Client: Which surface does my nanobody cover on its target, a Rhizobium response regulator receiver domain-containing protein?
Target: MSEVAKLDGKKILIVEDEFFLAVDTAQSLEDAGAHVLGPCGNKDEALRILAEHSPSAALLDINLGDGSDFTVAEALAVRGIPFVFMTGYDLELIPPQFAGVARLQKPMRLRQIVDALETII
Starting binder: QVQLQESGGGLVQAGGSLRLSCAASGRTISDYATGWFRQAPGKEREFVAAISWLEGVTYDADSVKGRFAISRDNAKNTVYLQMNSLKPEDTAVYYCAATAKLVRLTRPEEYDYWGQGTQVTVSS

Folding the sequences together gives this model.
Amino acid sequence: MSEVAKLDGKKILIVEDEFFLAVDTAQSLEDAGAHVLGPCGNKDEALRILAEHSPSAALLDINLGDGSDFTVAEALAVRGIPFVFMTGYDLELIPPQFAGVARLQKPMRLRQIVDALETII
Amino acid sequence: QVQLQESGGGLVQAGGSLRLSCAASGRTISDYATGWFRQAPGKEREFVAAISWLEGVTYDADSVKGRFAISRDNAKNTVYLQMNSLKPEDTAVYYCAATAKLVRLTRPEEYDYWGQGTQVTVSS
Repeated sequence: MSEVAKLDGKKILIVEDEFFLAVDTAQSLEDAGAHVLGPCGNKDEALRILAEHSPSAALLDINLGDGSDFTVAEALAVRGIPFVFMTGYDLELIPPQFAGVARLQKPMRLRQIVDALETII
Repeated sequence: QVQLQESGGGLVQAGGSLRLSCAASGRTISDYATGWFRQAPGKEREFVAAISWLEGVTYDADSVKGRFAISRDNAKNTVYLQMNSLKPEDTAVYYCAATAKLVRLTRPEEYDYWGQGTQVTVSS
């Protein structure tokens, strides 16, 4: 079965503040059949999208803007929406509450993203 | 070990209000995400509302949105469910539950600790 079939019809929220990466990731997932919510680059936009939509899953940059603020992750958790952290090259601090959340280290390949999302959906 | 005890249930007329309490002991409640669930006779346990760990982010099920509000008082080590505009369909045993894990918090099977439940009965 092709990679495209795994996410067809799924709504994926992307929260990433680096513009080029956000757009490229969104385009790649849309080419793979997903419907992308956002992409959005900040907490307030992500929370507005969650108030109006129910994603199947989310990709969430672990270092969104000012660091140490996990409000979007907690919002996803209380809504029952699974998610994957996108991490940089260095090890980032993750609160123990999120230790079981899958992480994808940037730069990511489409196959890695699709496999991670399909596993958690 | 956290231990949870619900209180505040009872009989109330439709349109009325109740406030349920979930008192925690043994551990600090804000180290846990807390959820309220309810179970009517012959039905599966249903998600009502959740409040997250540190940030205290809340989420309510669609069936109670705008009518119920979950909150937490860390000084009293207690989570509350304010229930307004009650309907006969809200009649159920209400349970609070807690988990220290990041999981899908609308699913009752993801919670490690449960209270014994408190009955809410809404009459016409």

Consultant: Mainly a helix bearing the target's E74, A77, V78 and R79, plus a loop around Q97, reached by the binder's CDR2 and CDR3. Numbering is sequential along each chain, not an antibody scheme. Every structure and binding verdict here is computed, not measured. Replacements are in the binder, and each candidate is compared with the parent, the best design so far.

Client: Take W to A at position 53 with K to E at position 101. W53 packs against the target's E74, A77 and Q97; K101 grazes Q97. Could these weaken the interaction?

Consultant: Unlikely; predicted binding strengthens greatly, making this the parent. A53 forms a backbone hydrogen bond with E74, and E101 still grazes Q97. The binder's L54 gains E74, P95 and Q97, while its L102 loses A77, F83 and V101. Removing bulk may let CDR2 settle closer, though neither replacement is isolated.

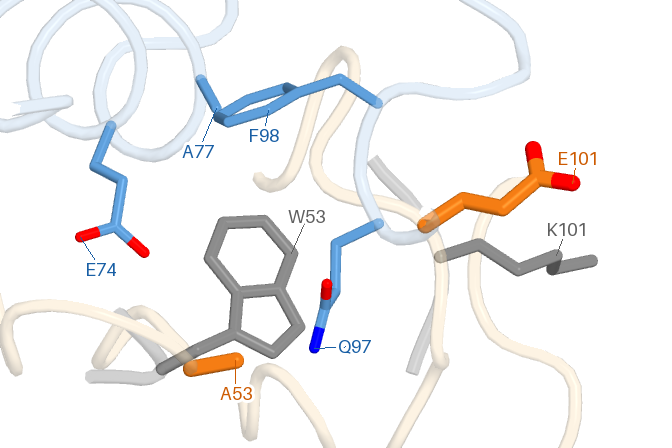
W to A at position 53 and K to E at position 101 near E74, A77 and Q97, with old side chains gray, new ones orange and target residues blue. Each close-up shows one of several predicted models, with close polar atoms joined by dashes; the text goes by what most predictions agree on, which may be fewer bonds.

Client: Next, E to D at position 55 and L to Q at position 102. E55 contacts the target's E74, near acidic D69; L102 contacts E74, Q97 and F98. True or false: these cost binding.

Consultant: True; the predicted loss is large, and no reliable binding arrangement emerges. A shorter acid may sit badly among the target's acids, or glutamine may fit poorly.

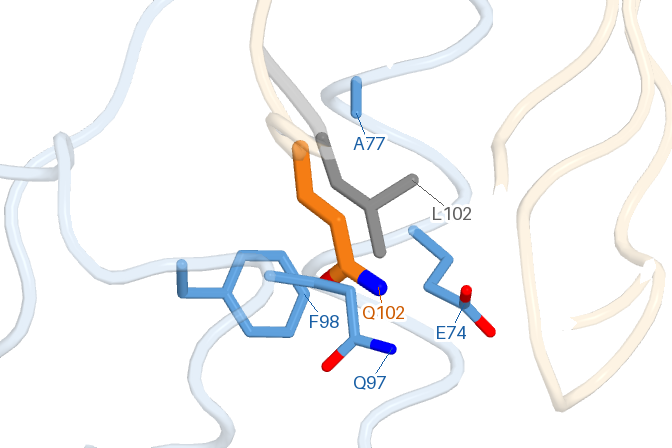
L to Q at position 102, overlaid on the parent's pose, near E74, Q97 and F98.

Client: T34, in CDR1, has no lasting target contact. Would you keep or drop T to M at position 34?

Consultant: Keep it as the parent; predicted binding improves. M34 makes no lasting contact either, and the binder's L54 loses Q97. The contacts don't explain the gain.

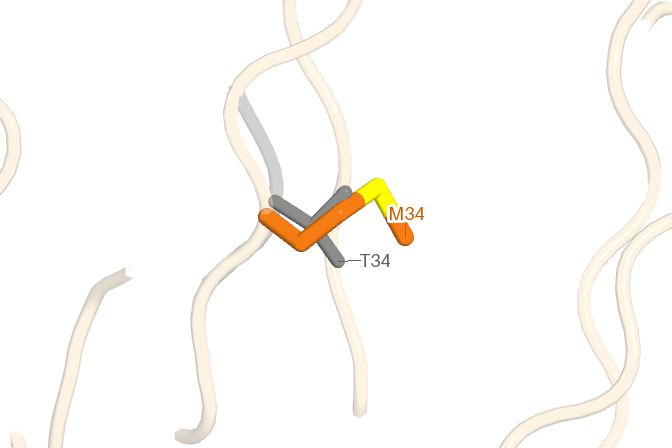
T to M at position 34, with no target residue close enough to draw.

Client: L54 contacts the target's E74 and P95; L102 contacts E74, Q97 and F98. Following L to T at position 54 and L to M at position 102, how does the candidate compare?

Consultant: It is predicted to bind worse. M102 preserves leucine's contacts, but T54 only brushes E74 and Q97, and the binder's A53 loses its hydrogen bond. Threonine's shorter reach is the likelier cause.

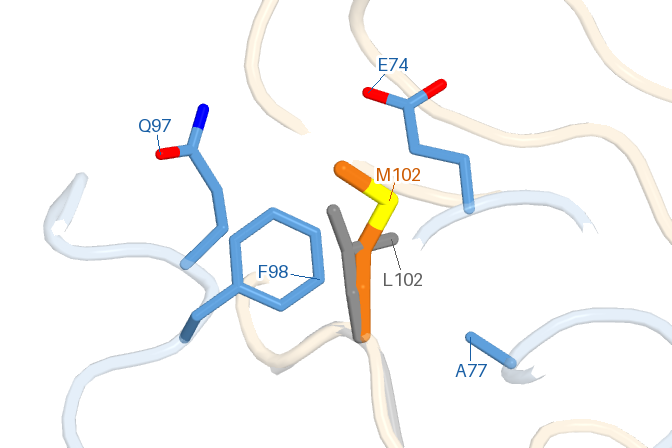
L to M at position 102 near E74, Q97 and F98.

Client: Could A to P at position 100 with L to S at position 102 weaken the interaction? A100 grazes the target's Q97; L102 packs against E74, Q97 and F98.

Consultant: Unlikely; modelled binding strengthens, so this becomes the parent. P100 still grazes Q97. S102 retains the backbone hydrogen bond with Q97 and packing against F98, while the binder's L54 gains F70 and Q97. Serine may make room, or proline may steady the loop.

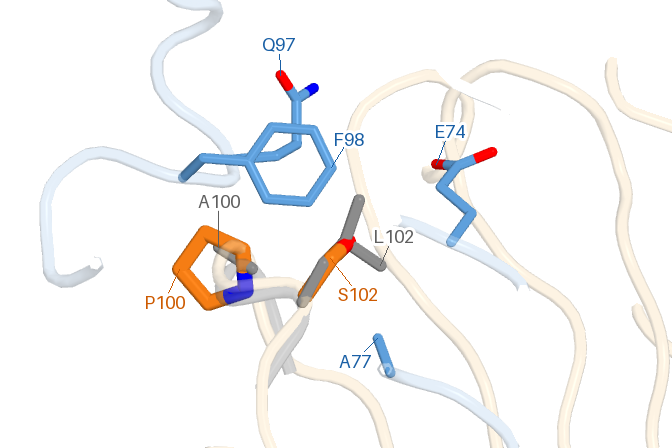
A to P at position 100 and L to S at position 102 near Q97 and F98.

Client: A53 hydrogen-bonds to the target's E74; T106 rests against R79 and G80. True or false: A to K at position 53 with T to Y at position 106 costs binding.

Consultant: True; predicted binding falls sharply, with no dependable pose. Both add bulk, so either could crowd the helix.

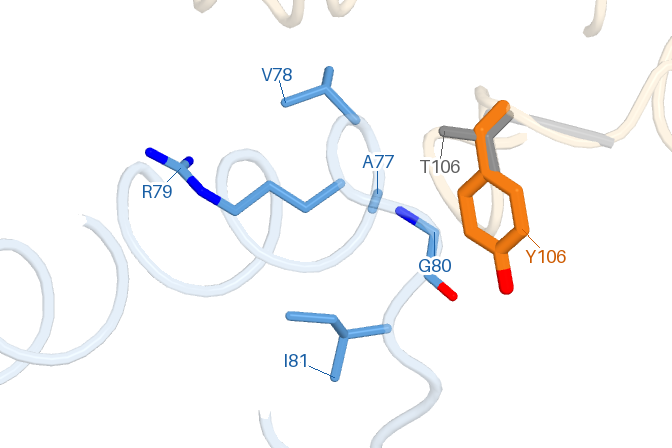
T to Y at position 106, overlaid on the parent's pose, near R79 and G80.

Client: S52 hydrogen-bonds to the target's E74; L54 packs against F70, E74, P95 and Q97. Keep or drop S to T at position 52 with L to M at position 54?

Consultant: Drop it; predicted binding suffers badly. Both retain their contacts, and T52 adds V78. But the binder's D31 and A53 lose backbone hydrogen bonds to Q97 and E74, and its A50 leaves V78, suggesting the loops shift.

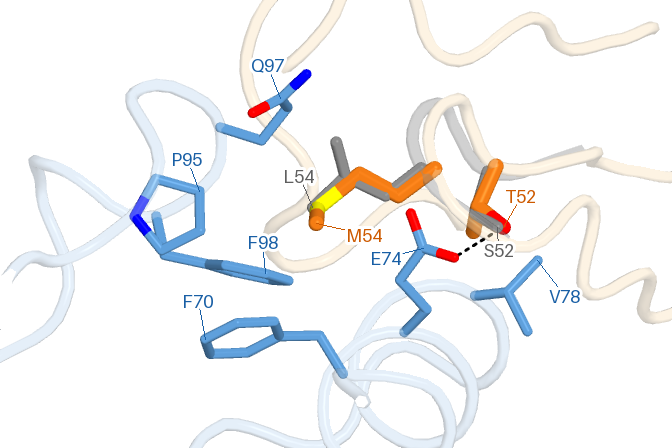
S to T at position 52 and L to M at position 54 near F70, E74, V78 and P95.

Client: L105 packs against the target's A77 and V78, bonding backbone to backbone with A77. How does L to I at position 105 compare with the parent?

Consultant: It is predicted to bind far worse. The hydrogen bond and V78 contact survive, but packing against A77 goes, as does the binder's T106 contact with G80. Despite gains elsewhere, branching nearer the backbone seems to spoil the fit.

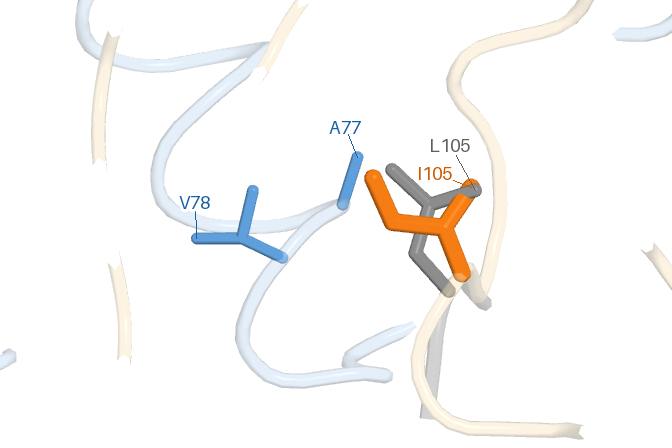
L to I at position 105 near A77 and V78.

Client: I51 brushes the target's V78; S52 hydrogen-bonds to E74. Could I to L at position 51 with S to N at position 52 weaken the interaction?

Consultant: Yes, it likely weakens it greatly, and no trustworthy pose appears. As with threonine, position 52 may lack room, though neither candidate changes it alone.

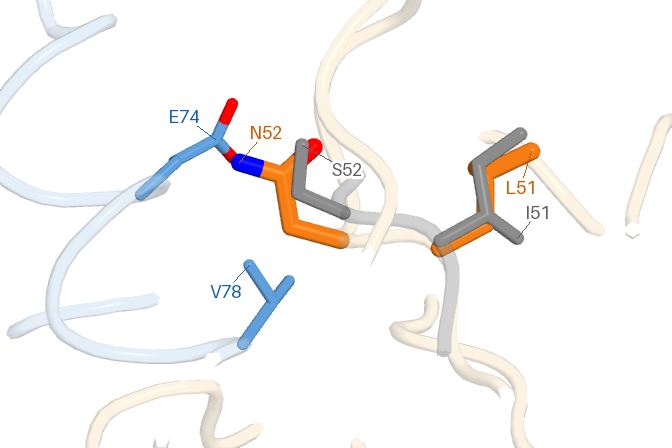
I to L at position 51 and S to N at position 52, overlaid on the parent's pose, near E74 and V78.

Client: E101 grazes the target's Q97; T106 lies against R79 and G80. True or false: E to D at position 101 with T to D at position 106 costs binding.

Consultant: True; the computed loss is large, and the pose is uncertain. An acid near R79 sounds attractive, but may not repay the cost of shedding its water.

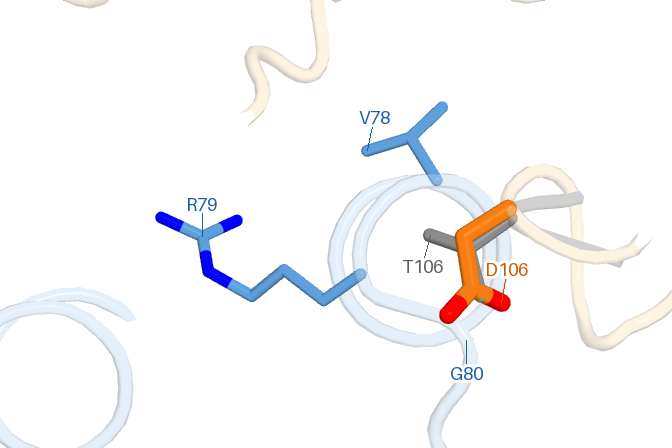
T to D at position 106, overlaid on the parent's pose, near R79 and G80.

Client: Y59 packs against the target's V78 and R79; P100 brushes Q97. Keep or drop Y to F at position 59 with P to V at position 100?

Consultant: Either way; predicted binding hardly shifts, so the parent stays. F59 keeps both contacts, suggesting the hydroxyl is dispensable, and V100 meets the target's P96.

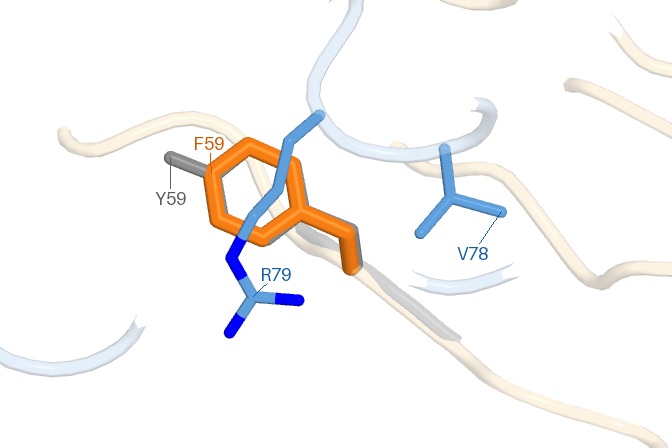
Y to F at position 59 near V78 and R79.

Client: With L105 lying against the target's A77 and V78, how does L to E at position 105 compare?

Consultant: It is expected to bind far worse, with no reliable placement. A charge probably suits this nonpolar patch poorly.

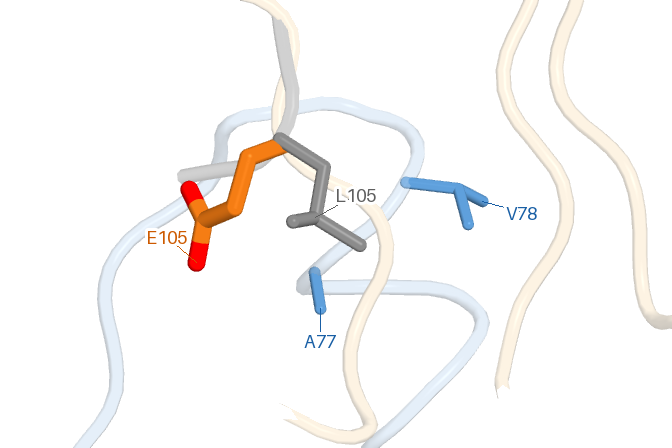
L to E at position 105, overlaid on the parent's pose, near A77 and V78.

Client: Could L to F at position 105, replacing that same leucine against A77 and V78, weaken the interaction?

Consultant: Yes, the predicted weakening is severe, again without a credible pose. Alongside isoleucine, this suggests shape matters as well as hydrophobicity.

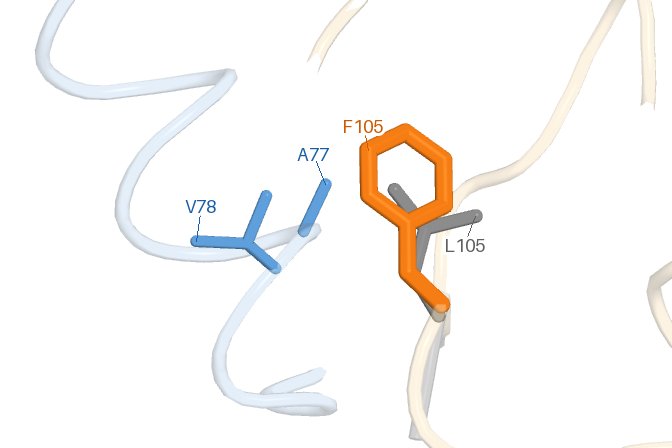
L to F at position 105 near A77 and V78.

Client: L54 contacts the target's F70, E74, P95 and Q97; R104 contacts P82 and the backbone of I120. True or false: L to F at position 54 with R to K at position 104 costs binding.

Consultant: True; predicted binding drops steeply. K104 preserves arginine's contacts, but F54 merely skims E74. The binder's D31 and A53 lose hydrogen bonds, and its V57 leaves T71. The ring probably doesn't fit.

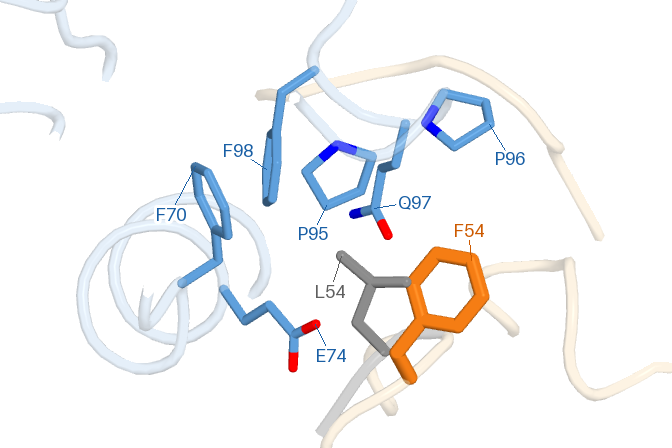
L to F at position 54 near F70, E74, P95 and Q97.

Client: E101 only brushes the target's Q97. Keep or drop E to D at position 101 alone?

Consultant: Either way; modelled binding is similar, and the parent stays. D101 skims P96 and Q97, and the binder's S102 gains packing against Q97. This points to D106 as the problem in the earlier pairing.

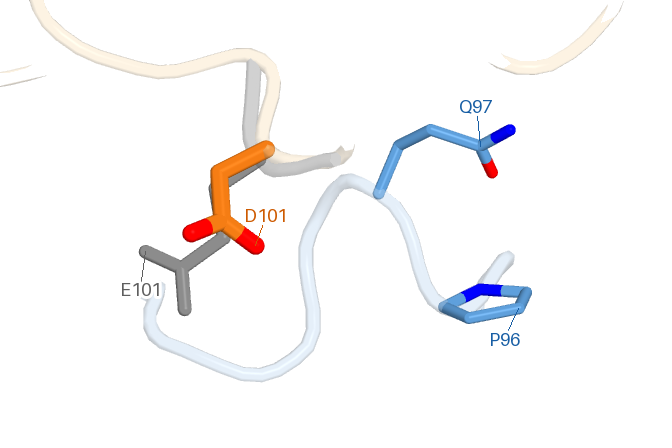
E to D at position 101 near P96 and Q97.

Client: P100 grazes the target's Q97. How does P to L at position 100 compare?

Consultant: It is predicted to bind comparably, leaving the parent unchanged. L100 also just grazes Q97, so this position seems peripheral.

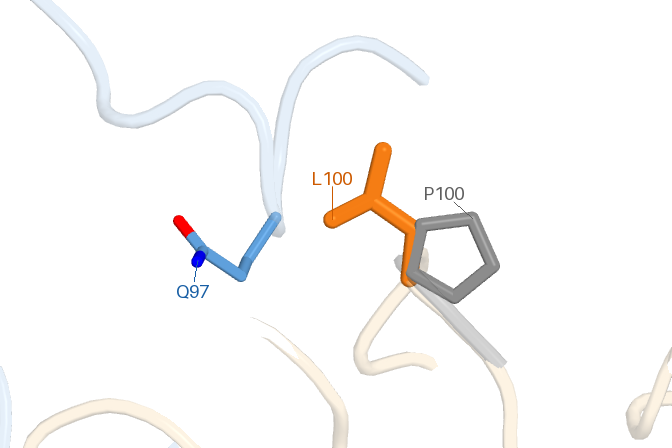
P to L at position 100 near Q97.

Client: Which design is best overall?

Consultant: The parent carrying M34, A53, P100, S102 and E101. Its interface is confidently modelled, and its predicted binding far exceeds the starting design's.
Final binder: QVQLQESGGGLVQAGGSLRLSCAASGRTISDYAMGWFRQAPGKEREFVAAISALEGVTYDADSVKGRFAISRDNAKNTVYLQMNSLKPEDTAVYYCAATPESVRLTRPEEYDYWGQGTQVTVSS

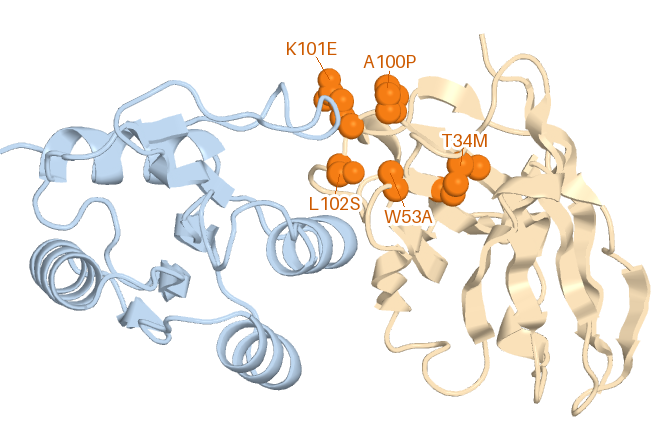
The final complex, with the target pale blue, the binder pale orange and side chains differing from the start as orange spheres.

Client: What does this target want from a binder?

Consultant: The predictions favor a closely fitted CDR2 around the target's E74: small residues at binder positions 52 and 53, and leucine at 54 reaching F70, P95 and Q97. Against the target's A77 through G80, they favor leucine at 105, threonine at 106 and an aromatic ring at 59. Serine suffices at 102 for the backbone bond with Q97, and methionine at 34 seems to help indirectly. Positions 100 and 101 look tolerant.

They argue most clearly against changing the binder's L105 to a differently shaped or charged residue. From paired replacements, they also caution against enlarging 52 or 53, replacing L54, or putting bulk or an acid at 106.